Q: What chemical problem does this site on the EthD family reductase of the Rhodococcus erythropolis group pose?

A: A binder must cover hydrophobic side chains, including the target's Phe87, Phe96 and Val113, while accommodating acidic Asp81 and Asp97 nearby. All structures and outcomes here are computed predictions, not measurements.

Q: The target sequence is MIKLVSMWRHNPELGAQMSDEHYFQRHTPMALSLLSEIPGFLKYTQNSVVAHSVHRENSPEPEERDPEFHTMLELYFTDEDAVNQLFSKPEMARLFDDHPNFQDYQADPSMSVYIVRERVALERGIDGSLMIPTSSNSIPGRSEPV

The starting minibinder, our first incumbent, is MSEDDLERKAAEAFMEFLAERVEGGDEDSLRRVLYSIQLYLLFLRLMNRKNPEPRERLREFYDEVKRRYEEKKRR

What does Leu18Arg do? The binder's Leu18 rests against the target's Asp97.

A: Predicted binding is greatly reduced, and the mutant cannot be placed reliably. Arginine seems a natural partner for aspartate, but this position may need a hydrophobic side chain.

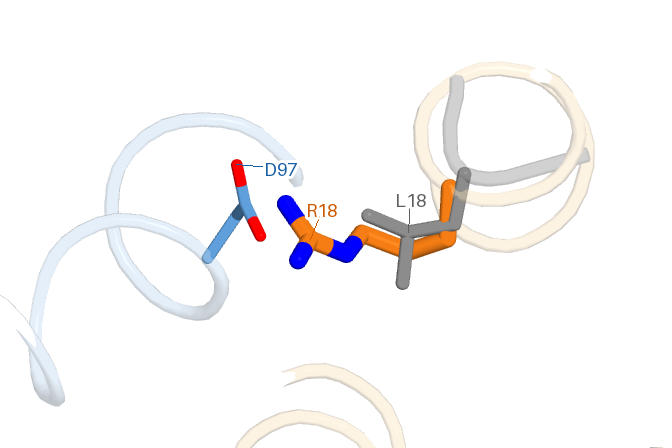
Leu18Arg is overlaid on the earlier pose near Asp97, with the old side chain gray, the new one orange and target residues blue. These views use one predicted model apiece and draw its polar contacts as dashes; the discussion ignores those that don't recur across predictions.

Q: And Glu3His + Leu46Arg? Glu3 sits near the target's like-charged Asp81, and Leu46 touches its Val113.

A: The mutant comes out behind in the prediction. His3 meets the target's Asn84, and Arg46 its Val113 and Ile115. Placing a charge against hydrophobic residues may cost more than removing the repulsion saves.

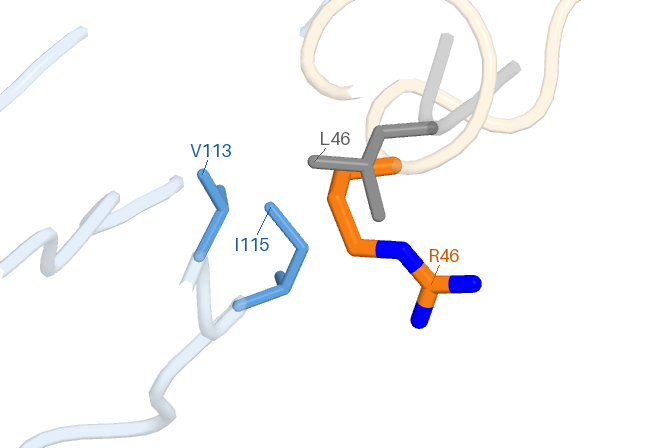
Leu46Arg is shown with the target's Val113 and Ile115.

Q: What about Glu3Phe + Phe14Leu + Phe17Ile + Phe43Met? Glu3 neighbours the target's Asp81; Phe14 covers its Ala93 and Phe96; Phe17 its Ala93, Arg94 and Asp97; and Phe43 its Leu4, Phe87, Phe96, Met111 and Val113.

A: The predicted loss is large, with no dependable binding geometry. Removing three aromatic rings probably disrupts the packing, though no replacement can be singled out.

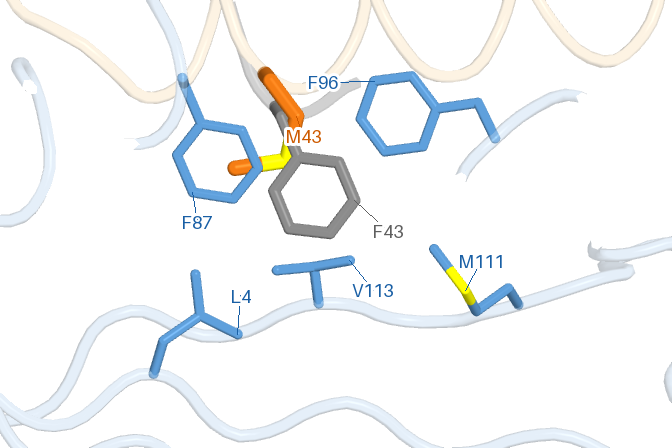
Phe43Met is shown with the target's Leu4, Phe87, Phe96, Met111 and Val113.

Q: How does Ser36Asn + Arg49Leu fare? Ser36 hydrogen-bonds to the target's Phe96 backbone, and Arg49 to its Asn84.

A: It is inferior by the score. Asn36 merely touches Phe96 and Leu49 grazes Asn84. Both hydrogen bonds disappear, which plausibly explains the result.

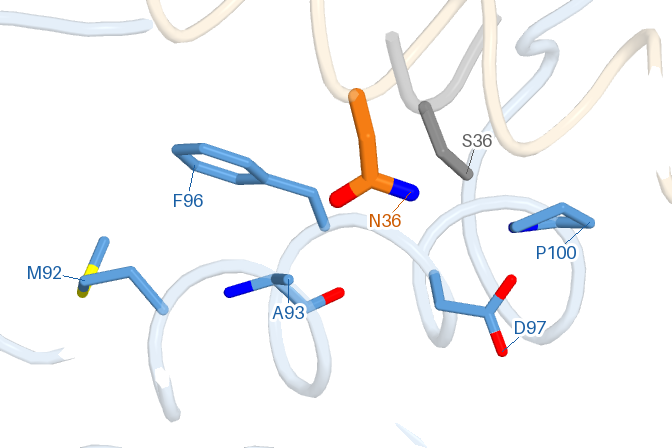
Ser36Asn is shown with the target's Ala93, Phe96 and Asp97.

Q: And Leu39Ile? Leu39 lies against the target's His99 and Met111.

A: Predicted binding is reduced. Ile39 keeps Met111 but trades His99 for Phe96, and the binder's Asp28 and Arg31 lose the target's Tyr105. Branching nearer the backbone may shift the helix.

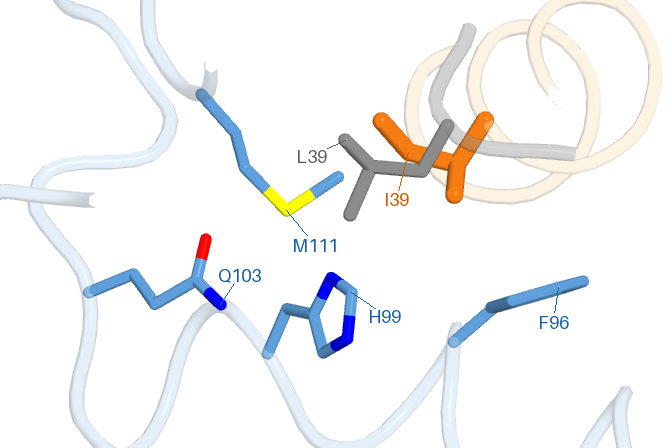
Leu39Ile is shown with the target's Phe96, His99 and Met111.

Q: What of Tyr35Lys + Ser36Val? Tyr35 touches the target's His99, Pro100, Tyr105 and Ser110 and hydrogen-bonds to its Gln103; Ser36 bonds to its Phe96 backbone.

A: This is expected to be a far weaker binder, and its placement is uncertain. Losing a broad ring, a hydroxyl that reaches the target's backbone, or both could be responsible.

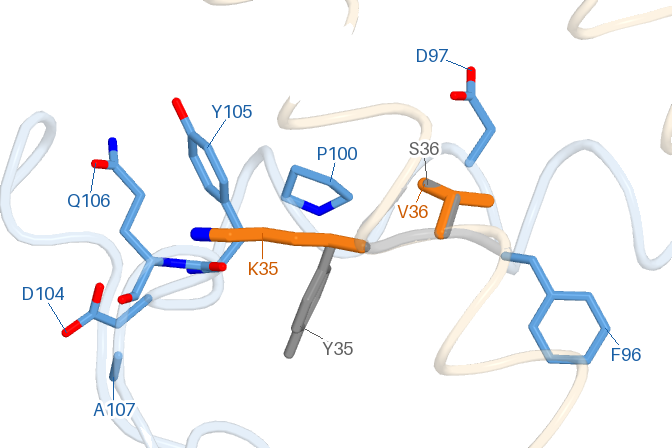
Tyr35Lys + Ser36Val is overlaid on the earlier pose near the target's Phe96, Pro100 and Tyr105.

Q: What happens with Phe14Ser? Phe14 covers the target's Ala93 and Phe96.

A: A large predicted loss follows, with no trustworthy pose. Small, polar serine presumably leaves that hydrophobic patch uncovered.

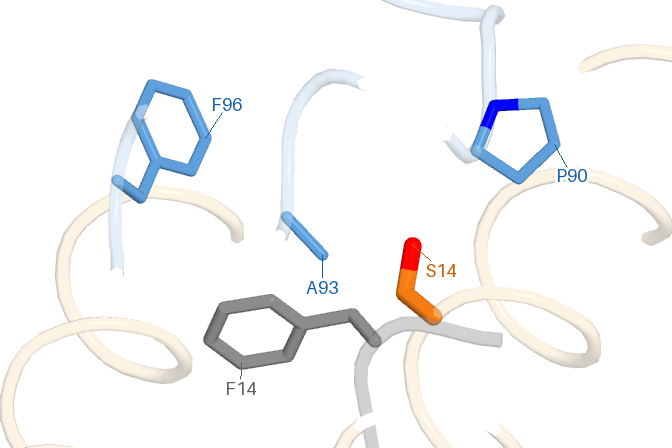
Phe14Ser is shown with the target's Pro90, Ala93 and Phe96.

Q: And Ser36Glu, at the serine bonded to the target's Phe96 backbone?

A: It comes out behind in the prediction. Glu36 touches Phe96 without that bond and brings negative charge beside the target's Asp97, which the binder's Phe17 and Leu18 no longer contact. As with asparagine, the larger side chain seems to fit poorly.

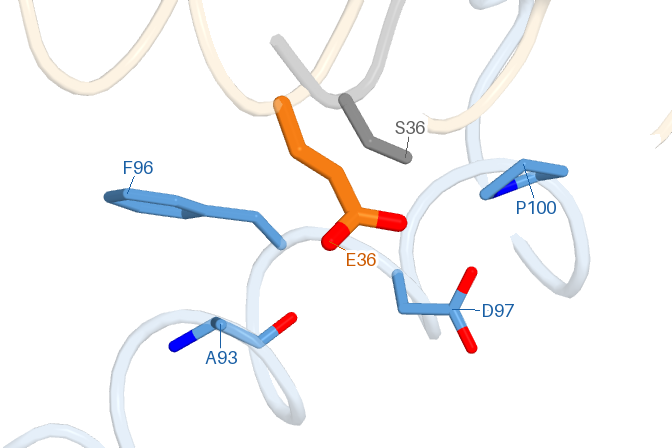
Ser36Glu is shown with the target's Phe96 and Asp97.

Q: How about Leu6Ala + Leu42Ala? Leu6 grazes the target's Ser88, and Leu42 touches its Val113.

A: Predicted binding is improved, making this the incumbent. Ala6 still grazes Ser88, and Ala42 has no lasting target contact. The binder's Leu46 gains the target's Ile115, while Phe43 loses Met111. Less bulk may let the helix settle, but the contacts give no clear explanation.

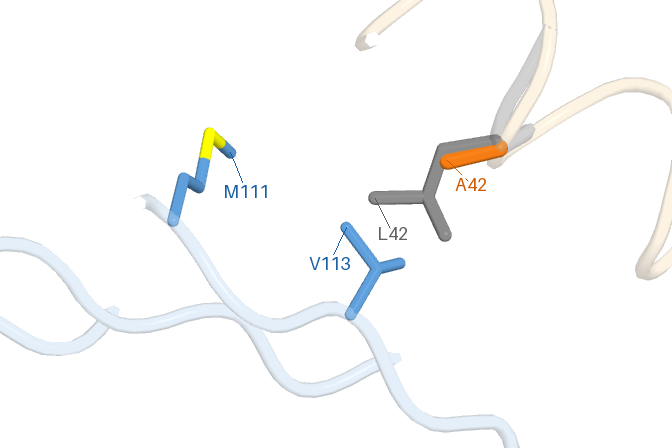
Leu42Ala is shown with the target's Met111 and Val113.

Q: What does Leu18Gln do, where leucine meets the target's Asp97?

A: The mutant is far inferior by the score and cannot be docked with confidence. Glutamine is uncharged, so together with arginine it suggests that polarity itself is unwelcome here.

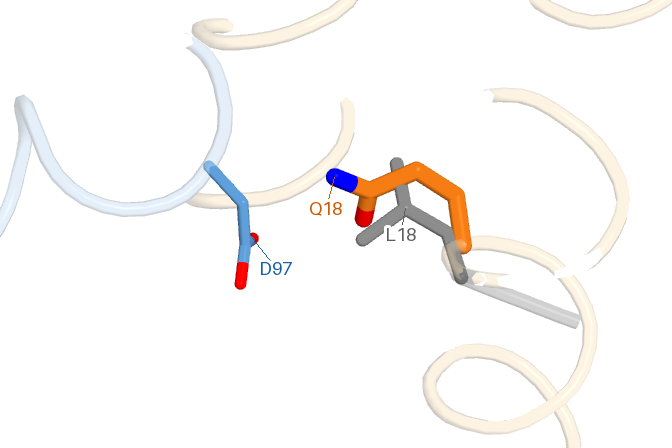
Leu18Gln is overlaid on the earlier pose near the target's Asp97.

Q: And Leu18Phe, at the same contact with the target's Asp97?

A: It gives a predicted gain and becomes the incumbent. Phe18 keeps Asp97, the binder's Ser36 nestles against the target's Phe96, and Tyr40 hydrogen-bonds to its Phe87 backbone. A larger hydrophobic group may brace the binder's helices against this surface.

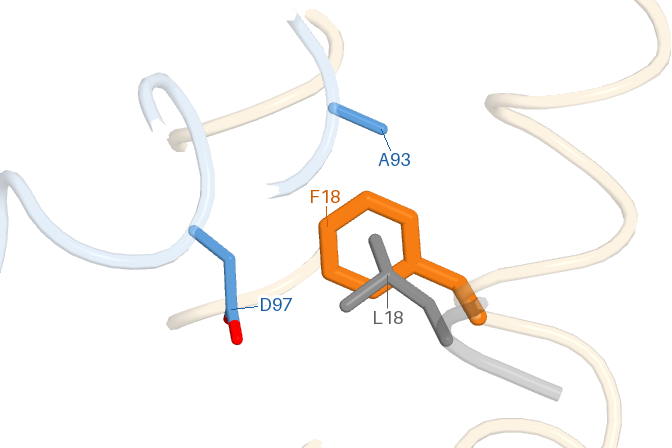
Leu18Phe is shown with the target's Ala93 and Asp97.

Q: What about Ser2Thr + Met47Val? Ser2 has no lasting target contact; Met47 now touches the target's Glu80 and Val83.

A: Predicted binding is essentially unchanged, so the incumbent stays. Thr2 remains free. Val47 keeps both contacts and adds the target's Asn84, against which the binder's Arg49 stops packing, perhaps an even trade.

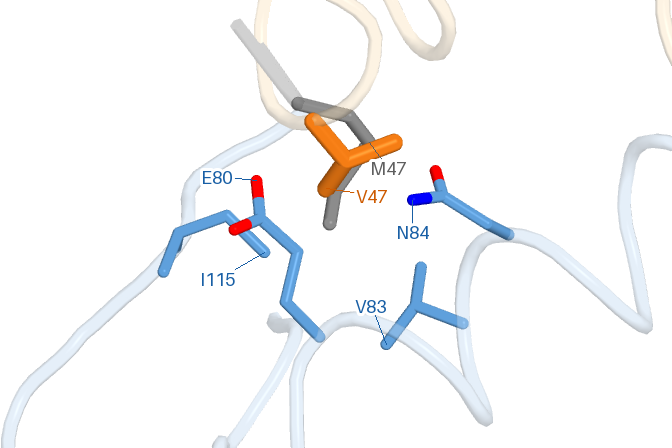
Met47Val is shown with the target's Glu80, Val83 and Asn84.

Q: And Phe18Leu + Arg21Tyr + Arg31Ile + Arg32Val? Phe18 touches the target's Asp97, and Arg21 forms a salt bridge with it. Arg31 and Arg32 lie against its Tyr105, with Arg32 also touching Pro100 and hydrogen-bonding to Asn101.

A: The mutant falls far behind in the prediction, without a credible pose. Besides undoing the gain at position 18, it removes three positive charges, including Asp97's partner; their separate effects are unknown.

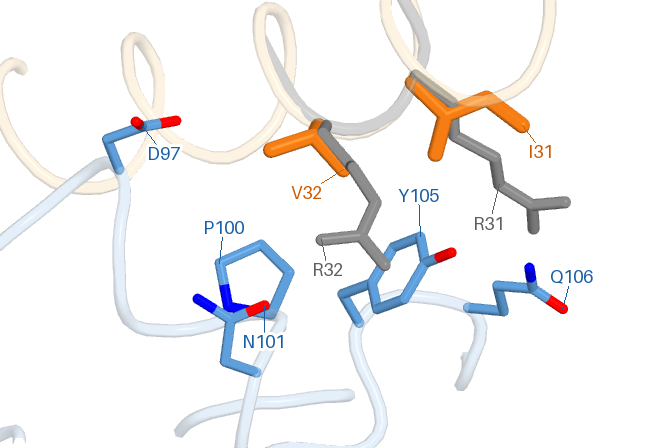
Arg32Val + Arg31Ile is overlaid on the earlier pose near the target's Pro100, Asn101 and Tyr105.

Q: How does Glu3Arg + Arg21Lys + Arg32Lys + Met47Val fare? Glu3 is near the target's Asp81, Arg21 pairs with its Asp97, Arg32 meets its Pro100, Asn101 and Tyr105, and Met47 its Glu80 and Val83.

A: It is expected to be a stronger binder and takes over as incumbent. Arg3 forms a salt bridge with Asp81, Lys21 preserves the one with Asp97, Lys32 keeps Pro100 and Tyr105, and Val47 touches Val83 and Asn84. Turning repulsion into attraction at position 3 is a plausible cause, though it is not isolated.

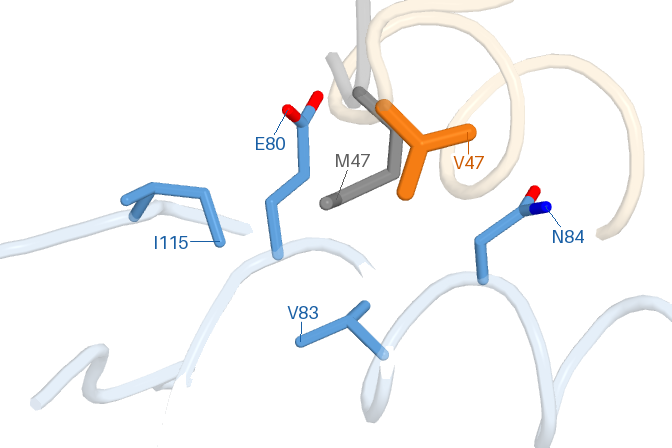
Met47Val is shown with the target's Glu80, Val83, Asn84 and Ile115.

Q: What of Lys21Leu? Lys21 lies along the target's Asp97 and pairs with its charge.

A: The result is a predicted loss. Leu21 makes no lasting target contact, the binder's Phe18 loses the target's Ala93, and Tyr40 stops packing against its Phe87. The salt bridge probably helps seat these neighbours.

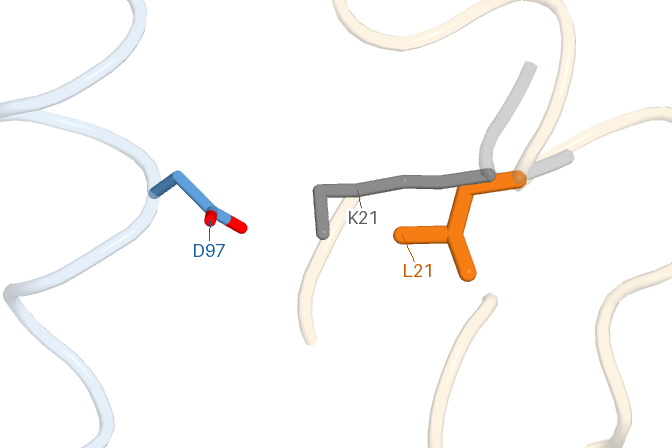
Lys21Leu is shown with the target's Asp97.

Q: And Arg3Leu + Ala6Leu + Leu46Met + Val47Ala? Arg3 pairs with the target's Asp81, Ala6 grazes its Ser88, Leu46 covers its Val113, Tyr114 and Ile115, and Val47 its Val83 and Asn84.

A: Predicted binding is sharply reduced. Leu3 touches Asp81 without a salt bridge, Leu6 still only grazes Ser88, Met46 loses Tyr114, and Ala47 just brushes Asn84. Lost charge pairing and thinner packing may both contribute.

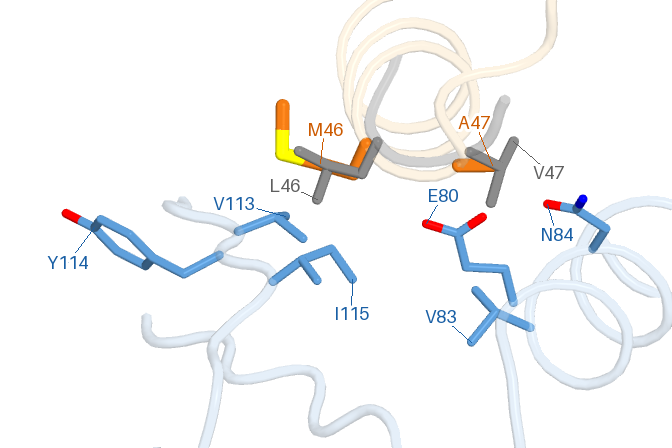
Leu46Met + Val47Ala is shown with the target's Val83, Asn84, Val113, Tyr114 and Ile115.

Q: Which design is best overall?

A: The incumbent carrying Glu3Arg + Leu6Ala + Leu18Phe + Arg21Lys + Arg32Lys + Leu42Ala + Met47Val is far superior to the start by the score, with a confidently predicted interface. Its sequence is MSRDDAERKAAEAFMEFFAEKVEGGDEDSLRKVLYSIQLYLAFLRLVNRKNPEPRERLREFYDEVKRRYEEKKRR

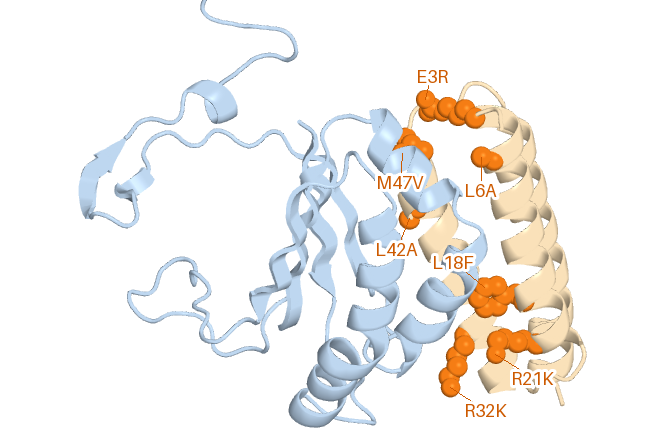
The final complex has the target in pale blue and the binder in pale orange, with side chains that differ from the start as orange spheres.

Q: What does this target want from a binder?

A: The predictions favor a hydrophobic centre: phenylalanine at binder positions 14 and 18, and leucine at 39. Phe17, Tyr35, Phe43 and Leu46 also carry the interface, though they are replaced only in combinations, and Tyr40 is untested. Small side chains suit 6 and 42, at least together, and serine at 36 reaches the target's Phe96 backbone.

Around that centre, the predictions favor positive charge at binder position 21 for the target's Asp97, and probably at 3 for its Asp81. They disfavor polar residues at 14 or 18, isoleucine at 39, larger side chains at 36, and possibly charge at 46.